Researcher: The target is a putative antibiotic biosynthesis monooxygenase from Parachlamydiaceae, possibly just one domain, and the binder is an antibody Fv.

Target: MLTVIAKITARQDQVLATKEVLENLVASTLKEEGCRSYELYESIEEKNVFIFHEEWESKELLDRHLASKHIADFVERSHELLAKPVEIDLLKKV

Starting design: VH: QVQLKESGPGLVAPSQSLSITCTVSGFSISPAIFNWVRQPPEKGLEWLGMIRSSGSTSYNSALKSRLSITKDNSKSQVFLKMNSLQTDDTARYYCAMWALFRGLTYWGQGTLVTVSA VL: NIMMTQSPSSLAVSAGEKVTMSCKSSQSKGKEKPLDGPLAWYQQKPGQSPKLLIYWASVRHSGVPDRFTGSGSGTDFTLTINSVQTEDLAVYYCHQEHSPNTFGGGTKLEIK

Backbone model:
């Protein structure tokens, strides 16, 4: 079991567009093999900040997800949508 | 450790084709984005193209008709093919890995290709 | 296509001095794309492969000393080295990551 935390900071004028793109990622990703959970949160205090909390069966299945078309499409749009790079942590439960 | 190593022909005659293989170790290439960059002797860096995690590609518009980038995820290899070489294609050819949402974080040592009659 | 112009093409300074170098996009008027996200800086020391210094215009890559600072927005960007050290002898390249990508022509830094 592999846990992923991804923090996403939208440009101030792209918050709604970013939220919409991230919600579509949830829909696509939940259909993937190995996705045990894929939850999107918006920050209560920072309106332009979103967090994914993800659970994957293995690193290999996470890598397949990262190679998917819906992730590739998001990466291309991220330059227009985000104020800074996505911050990704790979975790294991202690 | 992530390592990239380019392997190419060294010397190529004009009008021939170039094939270079980038072999990646220490990392799965399927989620990664790879770029090809060249540097003529004593000159600057020139971006050639990239292959995204999905397999889609983009190329330097001036060179697009001569370039093909492919990969084989199972062999951890990325390939550059360039046709119709001329002497001004003499350069050190690099593969470089674009880490997700960052710049080109890992570079190979490059391989020198000399195009000479 | 986005052309990246770096200036100066070369400079020489003494160790300890502050260095500033420029990277600017030349794009068709009315078609300018902001480079705030897809702008990076690379250092290439003699005989070595390029190394990433700065990405997203201003974020230092892991292990890059604090003396390196990227700044700017839109189409105009600056790399600053606050107190140059002898090991900073290199050519510095900016790189824009809109498709197709382009590198600037480089700024060669020499230490007196």
């Amino acid at each position: 079991m592999l846990t992923v935390i991804a923090k996403i900071t939208a440009r101030q004028d792209q918050v709604l567009a970013t939220k919409e793109v991230l919600e579509n990622l949830v829909a696509s990703t939940l259909k993937e093999e190995g996705c045990r959970s894929y939850e999107l949160y918006e920050s209560i205090e920072e309106k332009n900040v979103f967090i994914f909390h993800e659970e994957w069966e293995s690193k290999e299945l996470l890598d397949r997800h990262l190679a998917s078309k819906h992730i590739a499409d998001f990466v291309e749009r991220s330059h227009e949508l985000l104020a800074k790079p996505v911050e990704i942590d790979l975790l294991k439960k202690v | 450790q992530v390592q990239l190593k380019e392997s190419g022909p060294g010397l190529v005659a004009p009008s021939q084709s170039l094939s270079i293989t980038c072999t990646v170790s220490g990392f799965s290439i399927s989620p990664a984005i790879f770029n090809w960059v060249r540097q003529p002797p004593e000159k600057g860096l020139e971006w050639l193209g990239m292959i995204r995690s999905s397999g889609s590609t983009s190329y330097n518009s001036a060179l697009k008709s001569r370039l093909s980038i492919t990969k084989d995820n199972s062999k951890s290899q990325v390939f550059l093919k360039m046709n119709s070489l001329q002497t001004d294609d003499t350069a050190r050819y690099y593969c470089a890995m674009w880490a997700l949402f960052r710049g080109l974080t890992y570079w190979g040592q490059g391989t020198l290709v000399t195009v000479s009659a | 296509n986005i052309m990246m112009t770096q200036s100066p093409s070369s400079l020489a300074v003494s160790a300890g001095e502050k260095v500033t170098m420029s990277c600017k996009s030349s794009q068709s008027k009315g078609k300018e794309k902001p480079l705030d996200g897809p702008l990076a800086w690379y250092q290439q020391k003699p005989g070595q492969s390029p190394k990433l210094l700065i990405y997203w215009a201003s974020v230092r890559h892991s292990g890059v000393p604090d003396r390196f600072t990227g700044s700017g927005s839109g189409t105009d960007f600056t790399l600053t080295i606050n107190s140059v050290q002898t090991e900073d002898l290199a050519v510095y390249y900016c790189h824009q990551e809109h498709s197709p990508n382009t590198f600037g022509g480089g700024t060669k830094l020499e230490i007196k």

Where is the site?

Modeller: It covers the target's helical stretch from Asp63 to His79, the loop from Leu82 to Val86, and nearby Ile88 and Arg11. Numbering runs sequentially along each chain, without an antibody scheme, and residues with no chain label are the target's. All structures and binding outcomes here are computed, not measured. Each step is compared with the template, the best design so far.

Researcher: Might heavy-chain Pro31→Arg/light-chain Pro38→Ile be expected to bind more poorly?

Modeller: Yes, far poorer binding is expected. The heavy-chain proline, in CDR-H1, rests against Asp63 and Leu66, and the light-chain one, in CDR-L1, against His79. The variant has no reliable placement on the target. Proline restricts the backbone, so either substitution might loosen a loop.

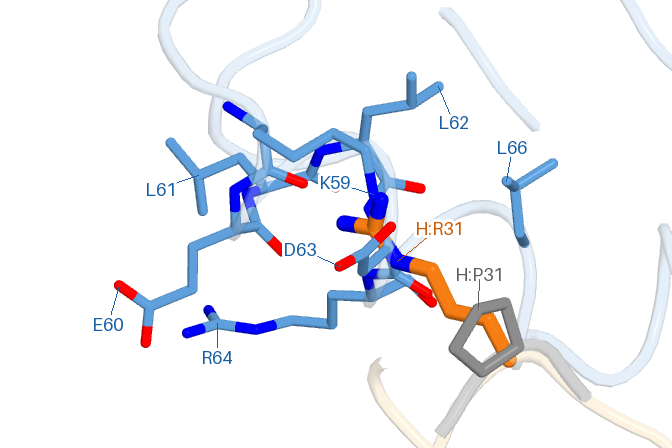
Heavy-chain Pro31→Arg laid onto the template's pose near Asp63 and Leu66, with the old side chain gray, the new one orange and target residues blue. These views use one predicted model apiece and draw its polar contacts as dashes; only those that persist from model to model count as bonds in the text.

Researcher: If we swap in heavy-chain Pro31→Ile/Ile33→Leu, does the hold change?

Modeller: Yes, it is predicted to lose much of its hold. The proline's fit against Asp63 and Leu66 gives way to an uncertain pose. Heavy-chain Ile33 has no steady target contact, though replacing it could disturb the same loop.

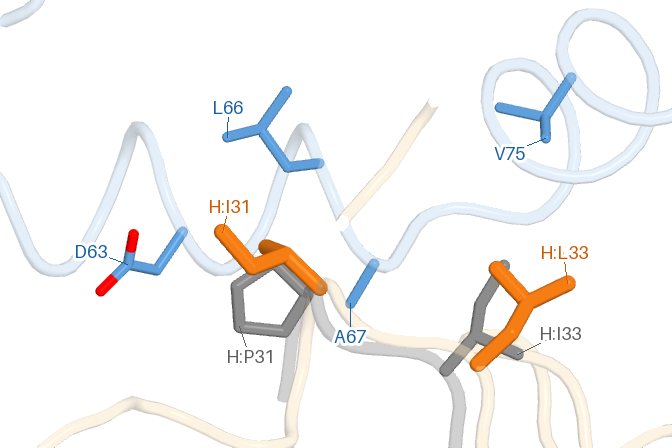
Heavy-chain Pro31→Ile/Ile33→Leu near Asp63, Leu66, Ala67 and Val75.

Researcher: I'm deciding whether to order heavy-chain Pro31→Met with light-chain Val59→Met/Glu97→Leu. Better or worse?

Modeller: Worse; predicted binding drops. In the template, light-chain Val59 in CDR-L2 grazes Pro85, and light-chain Glu97 in CDR-L3 grazes His79. The variant finds no dependable pose. Losing the heavy-chain proline is a recurring suspect, but it never changes alone.

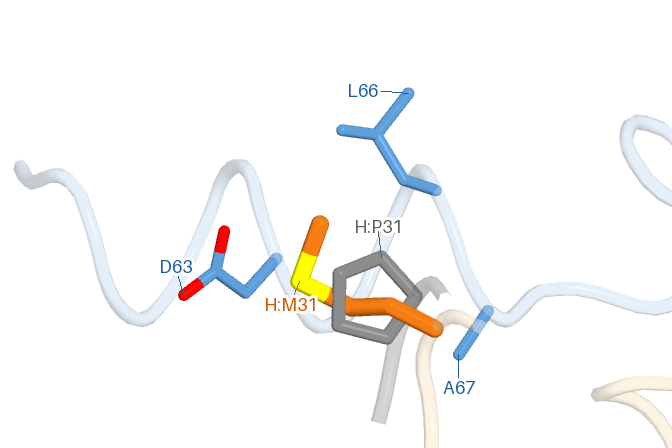
Heavy-chain Pro31→Met beside Asp63, Leu66 and Ala67.

Researcher: Does heavy-chain Phe101→Tyr bind more tightly or more loosely than the template?

Modeller: Far more loosely, by prediction. This CDR-H3 phenylalanine nestles among Phe74, Val75, Ser78, Pro85, Val86 and Ile88. Adding just a hydroxyl leaves no trustworthy pose. The largely nonpolar pocket probably lacks room or a hydrogen-bond partner for it.

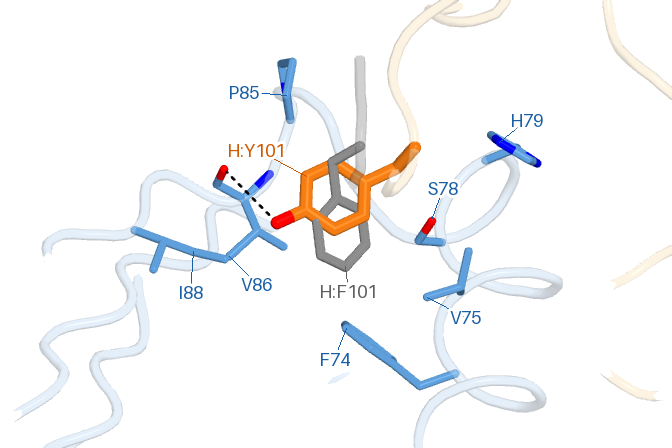
Heavy-chain Phe101→Tyr among Phe74, Val75, Ser78, Pro85, Val86 and Ile88.

Researcher: Should we expect poorer binding from light-chain Trp56→Gln/Val59→Trp?

Modeller: Yes, much poorer binding is expected. Light-chain Trp56, in CDR-L2, lies along Leu82, Ala83, Lys84 and Pro85, and the variant cannot be placed reliably. Glutamine may be a poor substitute for that broad ring, or the new tryptophan may crowd Pro85.

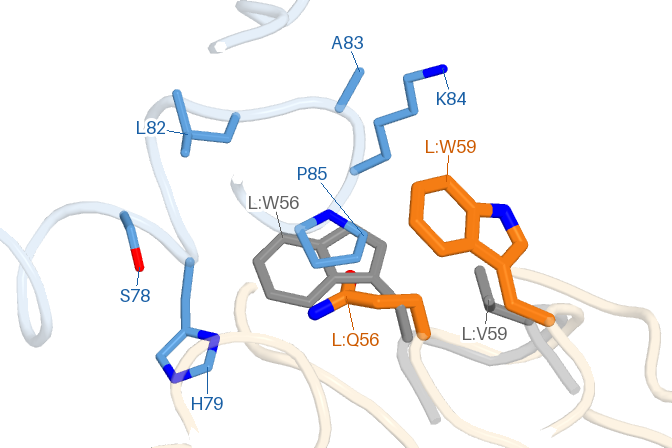
Light-chain Trp56→Gln/Val59→Trp laid onto the template's pose beside Leu82, Ala83, Lys84 and Pro85.

Researcher: With light-chain Lys33→Val, does the binder hold on any differently?

Modeller: Yes, its modelled hold is far weaker, and the pose becomes uncertain. This CDR-L1 lysine makes no steady target contact, so the contacts don't explain the loss.

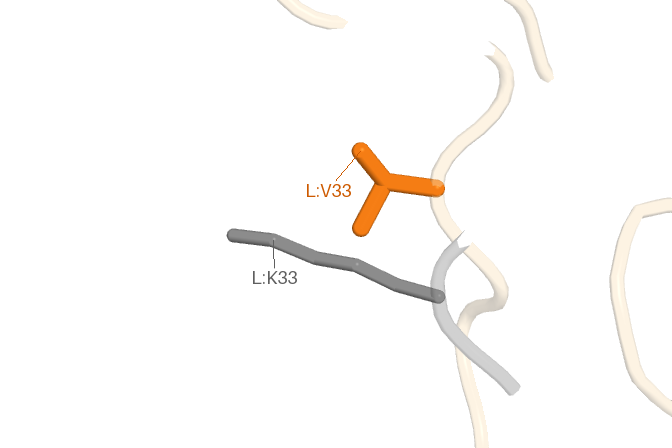
Light-chain Lys33→Val, with no target residue close enough to be drawn.

Researcher: Would heavy-chain Pro31→Ile/light-chain Pro38→Ala be a better or worse one to order?

Modeller: Much worse; predicted binding falls sharply. The prolines meeting Asp63, Leu66 and His79 are both gone, and no credible pose emerges. This step alone cannot say which matters.

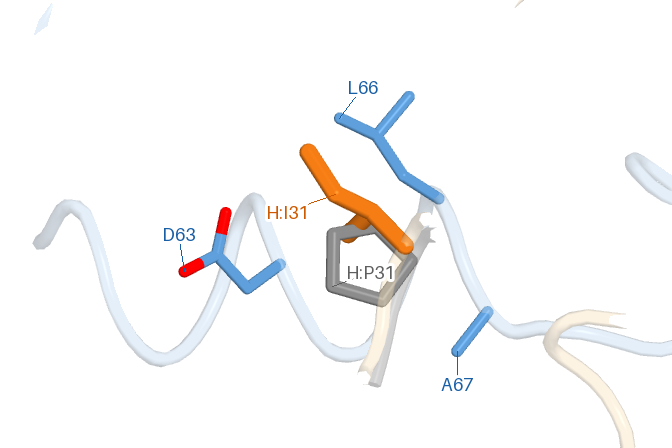
Heavy-chain Pro31→Ile near Asp63, Leu66 and Ala67.

Researcher: Is binding tighter or looser with light-chain Pro38→Ala/Val59→Tyr/His98→Val?

Modeller: Tighter, the prediction says, and this becomes the template. The alanine keeps the proline's contact with His79. The tyrosine lies against Lys84 and Pro85, where valine only grazed Pro85, and the new CDR-L3 valine meets His79 more fully than histidine did. Added packing plausibly helps, though no substitution can take sole credit. Since the alanine is tolerated here, the previous loss points toward heavy-chain Pro31→Ile.

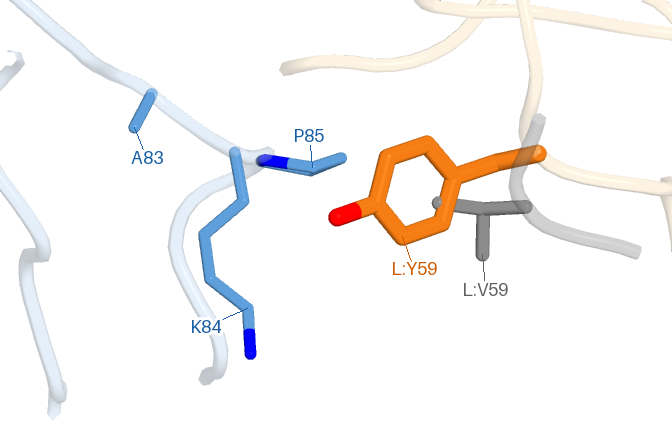
Light-chain Val59→Tyr beside Ala83, Lys84 and Pro85.

Researcher: Might heavy-chain Phe101→Leu/light-chain Ala38→Tyr bind more poorly than this new template?

Modeller: Yes, far poorer binding is expected, with no settled pose. Leucine is nonpolar but may not fill the pocket by Phe74 and Ile88 as a flat ring does. Tyrosine may also be too bulky where alanine meets His79.

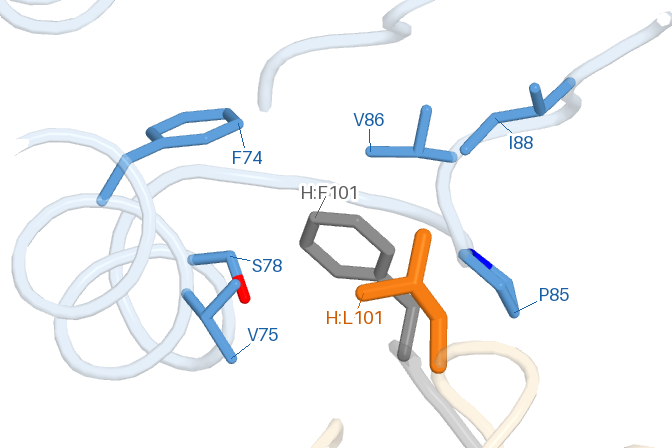
Heavy-chain Phe101→Leu laid onto the template's pose among Phe74, Val75, Pro85, Val86 and Ile88.

Researcher: If we swap in light-chain Gly37→Trp, does the hold change?

Modeller: Yes, it weakens greatly in the prediction. This CDR-L1 glycine just brushes Arg11 and His79, and with tryptophan the binder has no reliable placement. The large ring is probably more than that spot can accommodate.

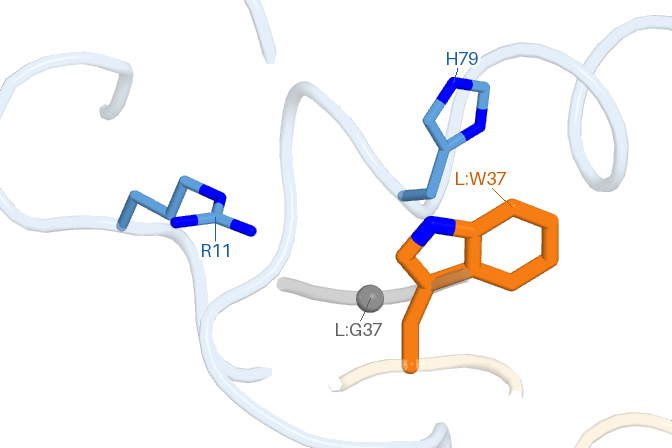
Light-chain Gly37→Trp near Arg11 and His79.

Researcher: I'm considering heavy-chain Ser30→Asp with light-chain Trp56→Phe/Tyr59→Ile. Better or worse?

Modeller: Far worse in predicted binding, and the pose is doubtful. The serine, in CDR-H1, skims Asp63 and Ala67, so aspartate could be repelled by Asp63. The light-chain substitutions shrink both the tryptophan, which now also reaches Ser78 and His79, and the tyrosine over Lys84 and Pro85. Any of these could contribute.

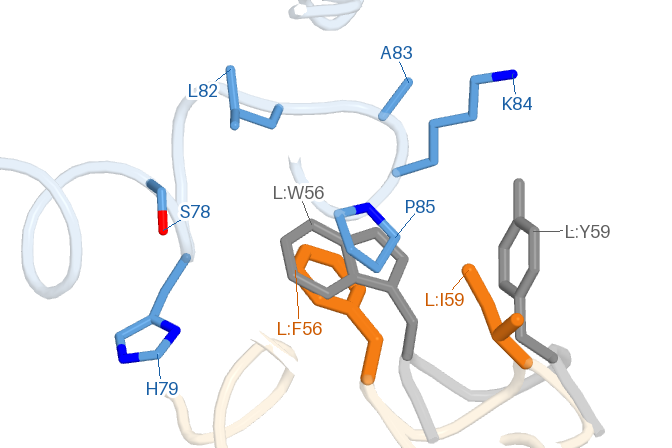
Light-chain Trp56→Phe/Tyr59→Ile near Ser78, His79, Leu82, Lys84 and Pro85.

Researcher: Does heavy-chain Phe101→Pro with light-chain Tyr55→Trp/Val98→Ala bind more tightly or more loosely?

Modeller: Much more loosely, as modelled, with no convincing pose. Proline would likely leave the phenylalanine's pocket underfilled and constrain CDR-H3. The framework tyrosine against Pro85 and the valine against His79 change too, so the cause isn't isolated.

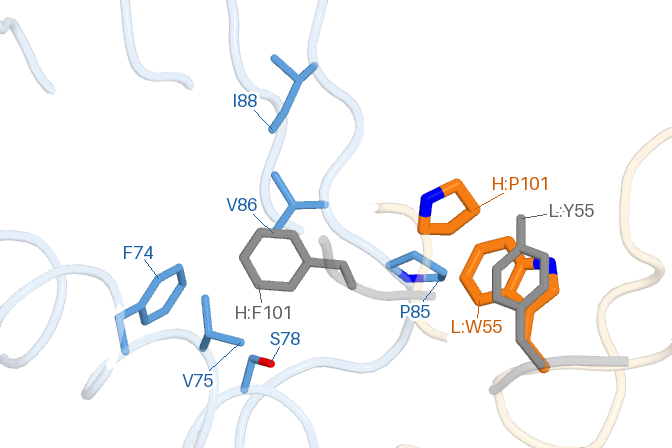
Heavy-chain Phe101→Pro/light-chain Tyr55→Trp laid onto the template's pose near Phe74, Val75, Pro85 and Ile88.

Researcher: Is heavy-chain Pro31→Thr/Ser53→Ala with light-chain Tyr59→Thr expected to bind more poorly?

Modeller: Yes, far more poorly in the prediction, and its placement is uncertain. The serine, in CDR-H2, sits against Ala67. Giving up the proline at Asp63 and Leu66, or the ring over Lys84 and Pro85, would echo earlier losses.

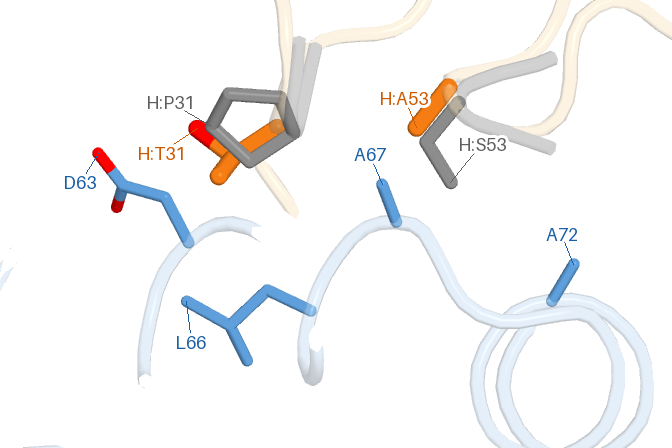
Heavy-chain Pro31→Thr/Ser53→Ala near Asp63, Leu66, Ala67 and Ala72.

Researcher: Does swapping in heavy-chain Ser54→Asp/light-chain Gly37→Asn alter the hold?

Modeller: Yes, it is predicted to hold on better, and both carry forward. Asparagine hydrogen-bonds to Arg11 and His79, which glycine only brushed, so a modest polar side chain seems to fit where tryptophan does not. The CDR-H2 aspartate lightly touches Lys69 and Ala72 as well as the serine's neighbour Ala67, and its charge may suit the lysine. Heavy-chain Trp98 loses its contact with Val75. The hydrogen bonds are a likely source of the gain, but neither substitution is tried alone.

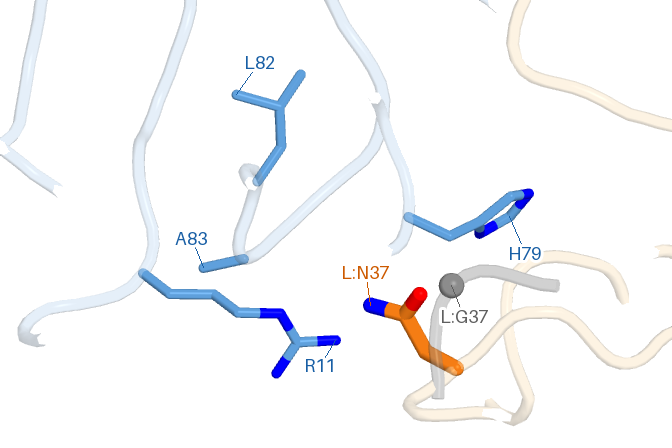
Light-chain Gly37→Asn near Arg11, His79, Leu82 and Ala83.

Researcher: If I order heavy-chain Ser56→Lys, is that better or worse than the template?

Modeller: Better; predicted binding improves, and the lysine stays. The CDR-H2 serine has no steady contact, and lysine only just reaches Glu76. However, heavy-chain Arg52 gains a salt bridge with Asp73 and contact with Ala72. The benefit may be partly indirect, and partly from positive charge facing an acidic helix.

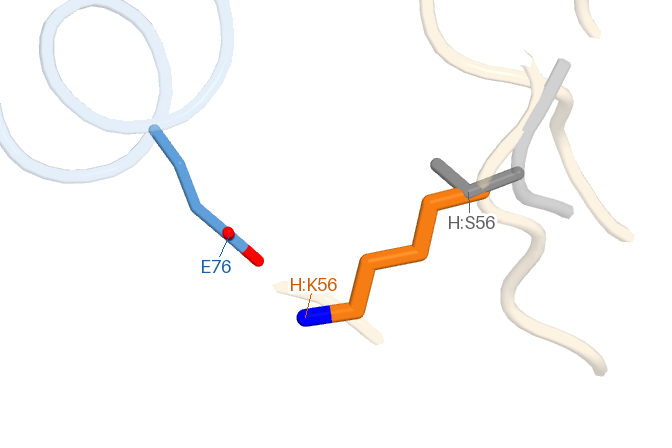
Heavy-chain Ser56→Lys near Glu76.

Researcher: Is binding tighter or looser with heavy-chain Ser53→Ala/Ser58→Tyr and light-chain Ala57→Asn?

Modeller: Tighter by prediction, and all are kept. The CDR-H2 tyrosine lies against Glu76 and hydrogen-bonds to it, where serine had no steady contact. The new alanine preserves contact with Ala67, while light-chain position 57 stays off the target. Elsewhere, light-chain Asn37 adds packing and backbone hydrogen bonds with His79, and light-chain Asp36 loses packing against Arg11. The tyrosine is a plausible contributor, though not isolated.

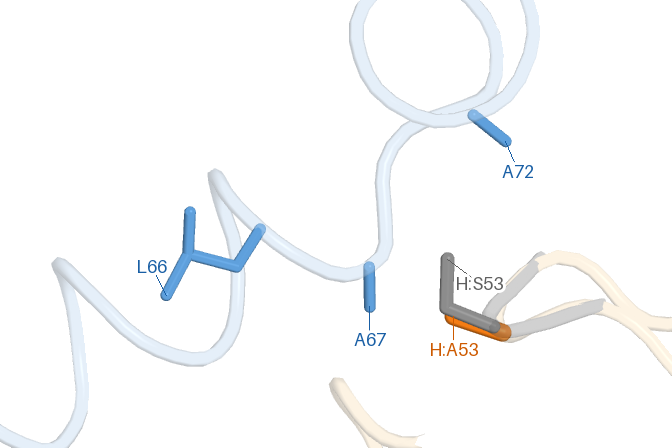
Heavy-chain Ser53→Ala beside Leu66, Ala67 and Ala72.

Researcher: Which design is best overall?

Modeller: That last one, predicted to bind far better than the start, with a confidently modelled interface. It carries heavy-chain Ser53→Ala/Ser54→Asp/Ser56→Lys/Ser58→Tyr and light-chain Gly37→Asn/Pro38→Ala/Ala57→Asn/Val59→Tyr/His98→Val.

Final design: VH: QVQLKESGPGLVAPSQSLSITCTVSGFSISPAIFNWVRQPPEKGLEWLGMIRADGKTYYNSALKSRLSITKDNSKSQVFLKMNSLQTDDTARYYCAMWALFRGLTYWGQGTLVTVSA VL: NIMMTQSPSSLAVSAGEKVTMSCKSSQSKGKEKPLDNALAWYQQKPGQSPKLLIYWNSYRHSGVPDRFTGSGSGTDFTLTINSVQTEDLAVYYCHQEVSPNTFGGGTKLEIK

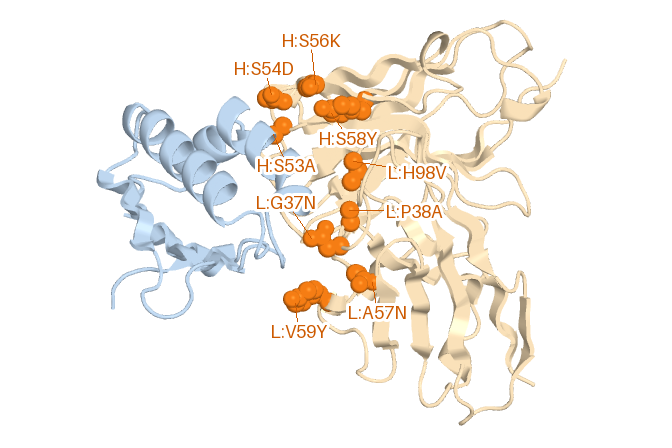
The whole final complex, target pale blue and binder pale orange, with side chains that differ from the start as orange spheres.

Researcher: So what does this target want from a binder?

Modeller: The predictions favor a preserved nonpolar core: heavy-chain Phe101 in the pocket by Phe74 and Ile88, heavy-chain Pro31 against Asp63 and Leu66, and the light-chain aromatics Tyr55, Trp56 and Tyr59 around Pro85. Of these, only the phenylalanine is probed alone.

Around that core they favor matched polar groups. Heavy-chain Arg52, Lys56 and Tyr58 offer positive charge or hydrogen bonds to the helix bearing Asp73 and Glu76. Light-chain Asp36 forms a salt bridge with Arg11, and light-chain Asn37 bonds to Arg11 and His79.

They disfavor a hydroxyl in the phenylalanine's pocket, a bulky ring at light-chain position 37 and, less certainly, smaller side chains over Pro85 or any replacement of heavy-chain Pro31. They also favor keeping light-chain Lys33, despite its lack of steady target contact.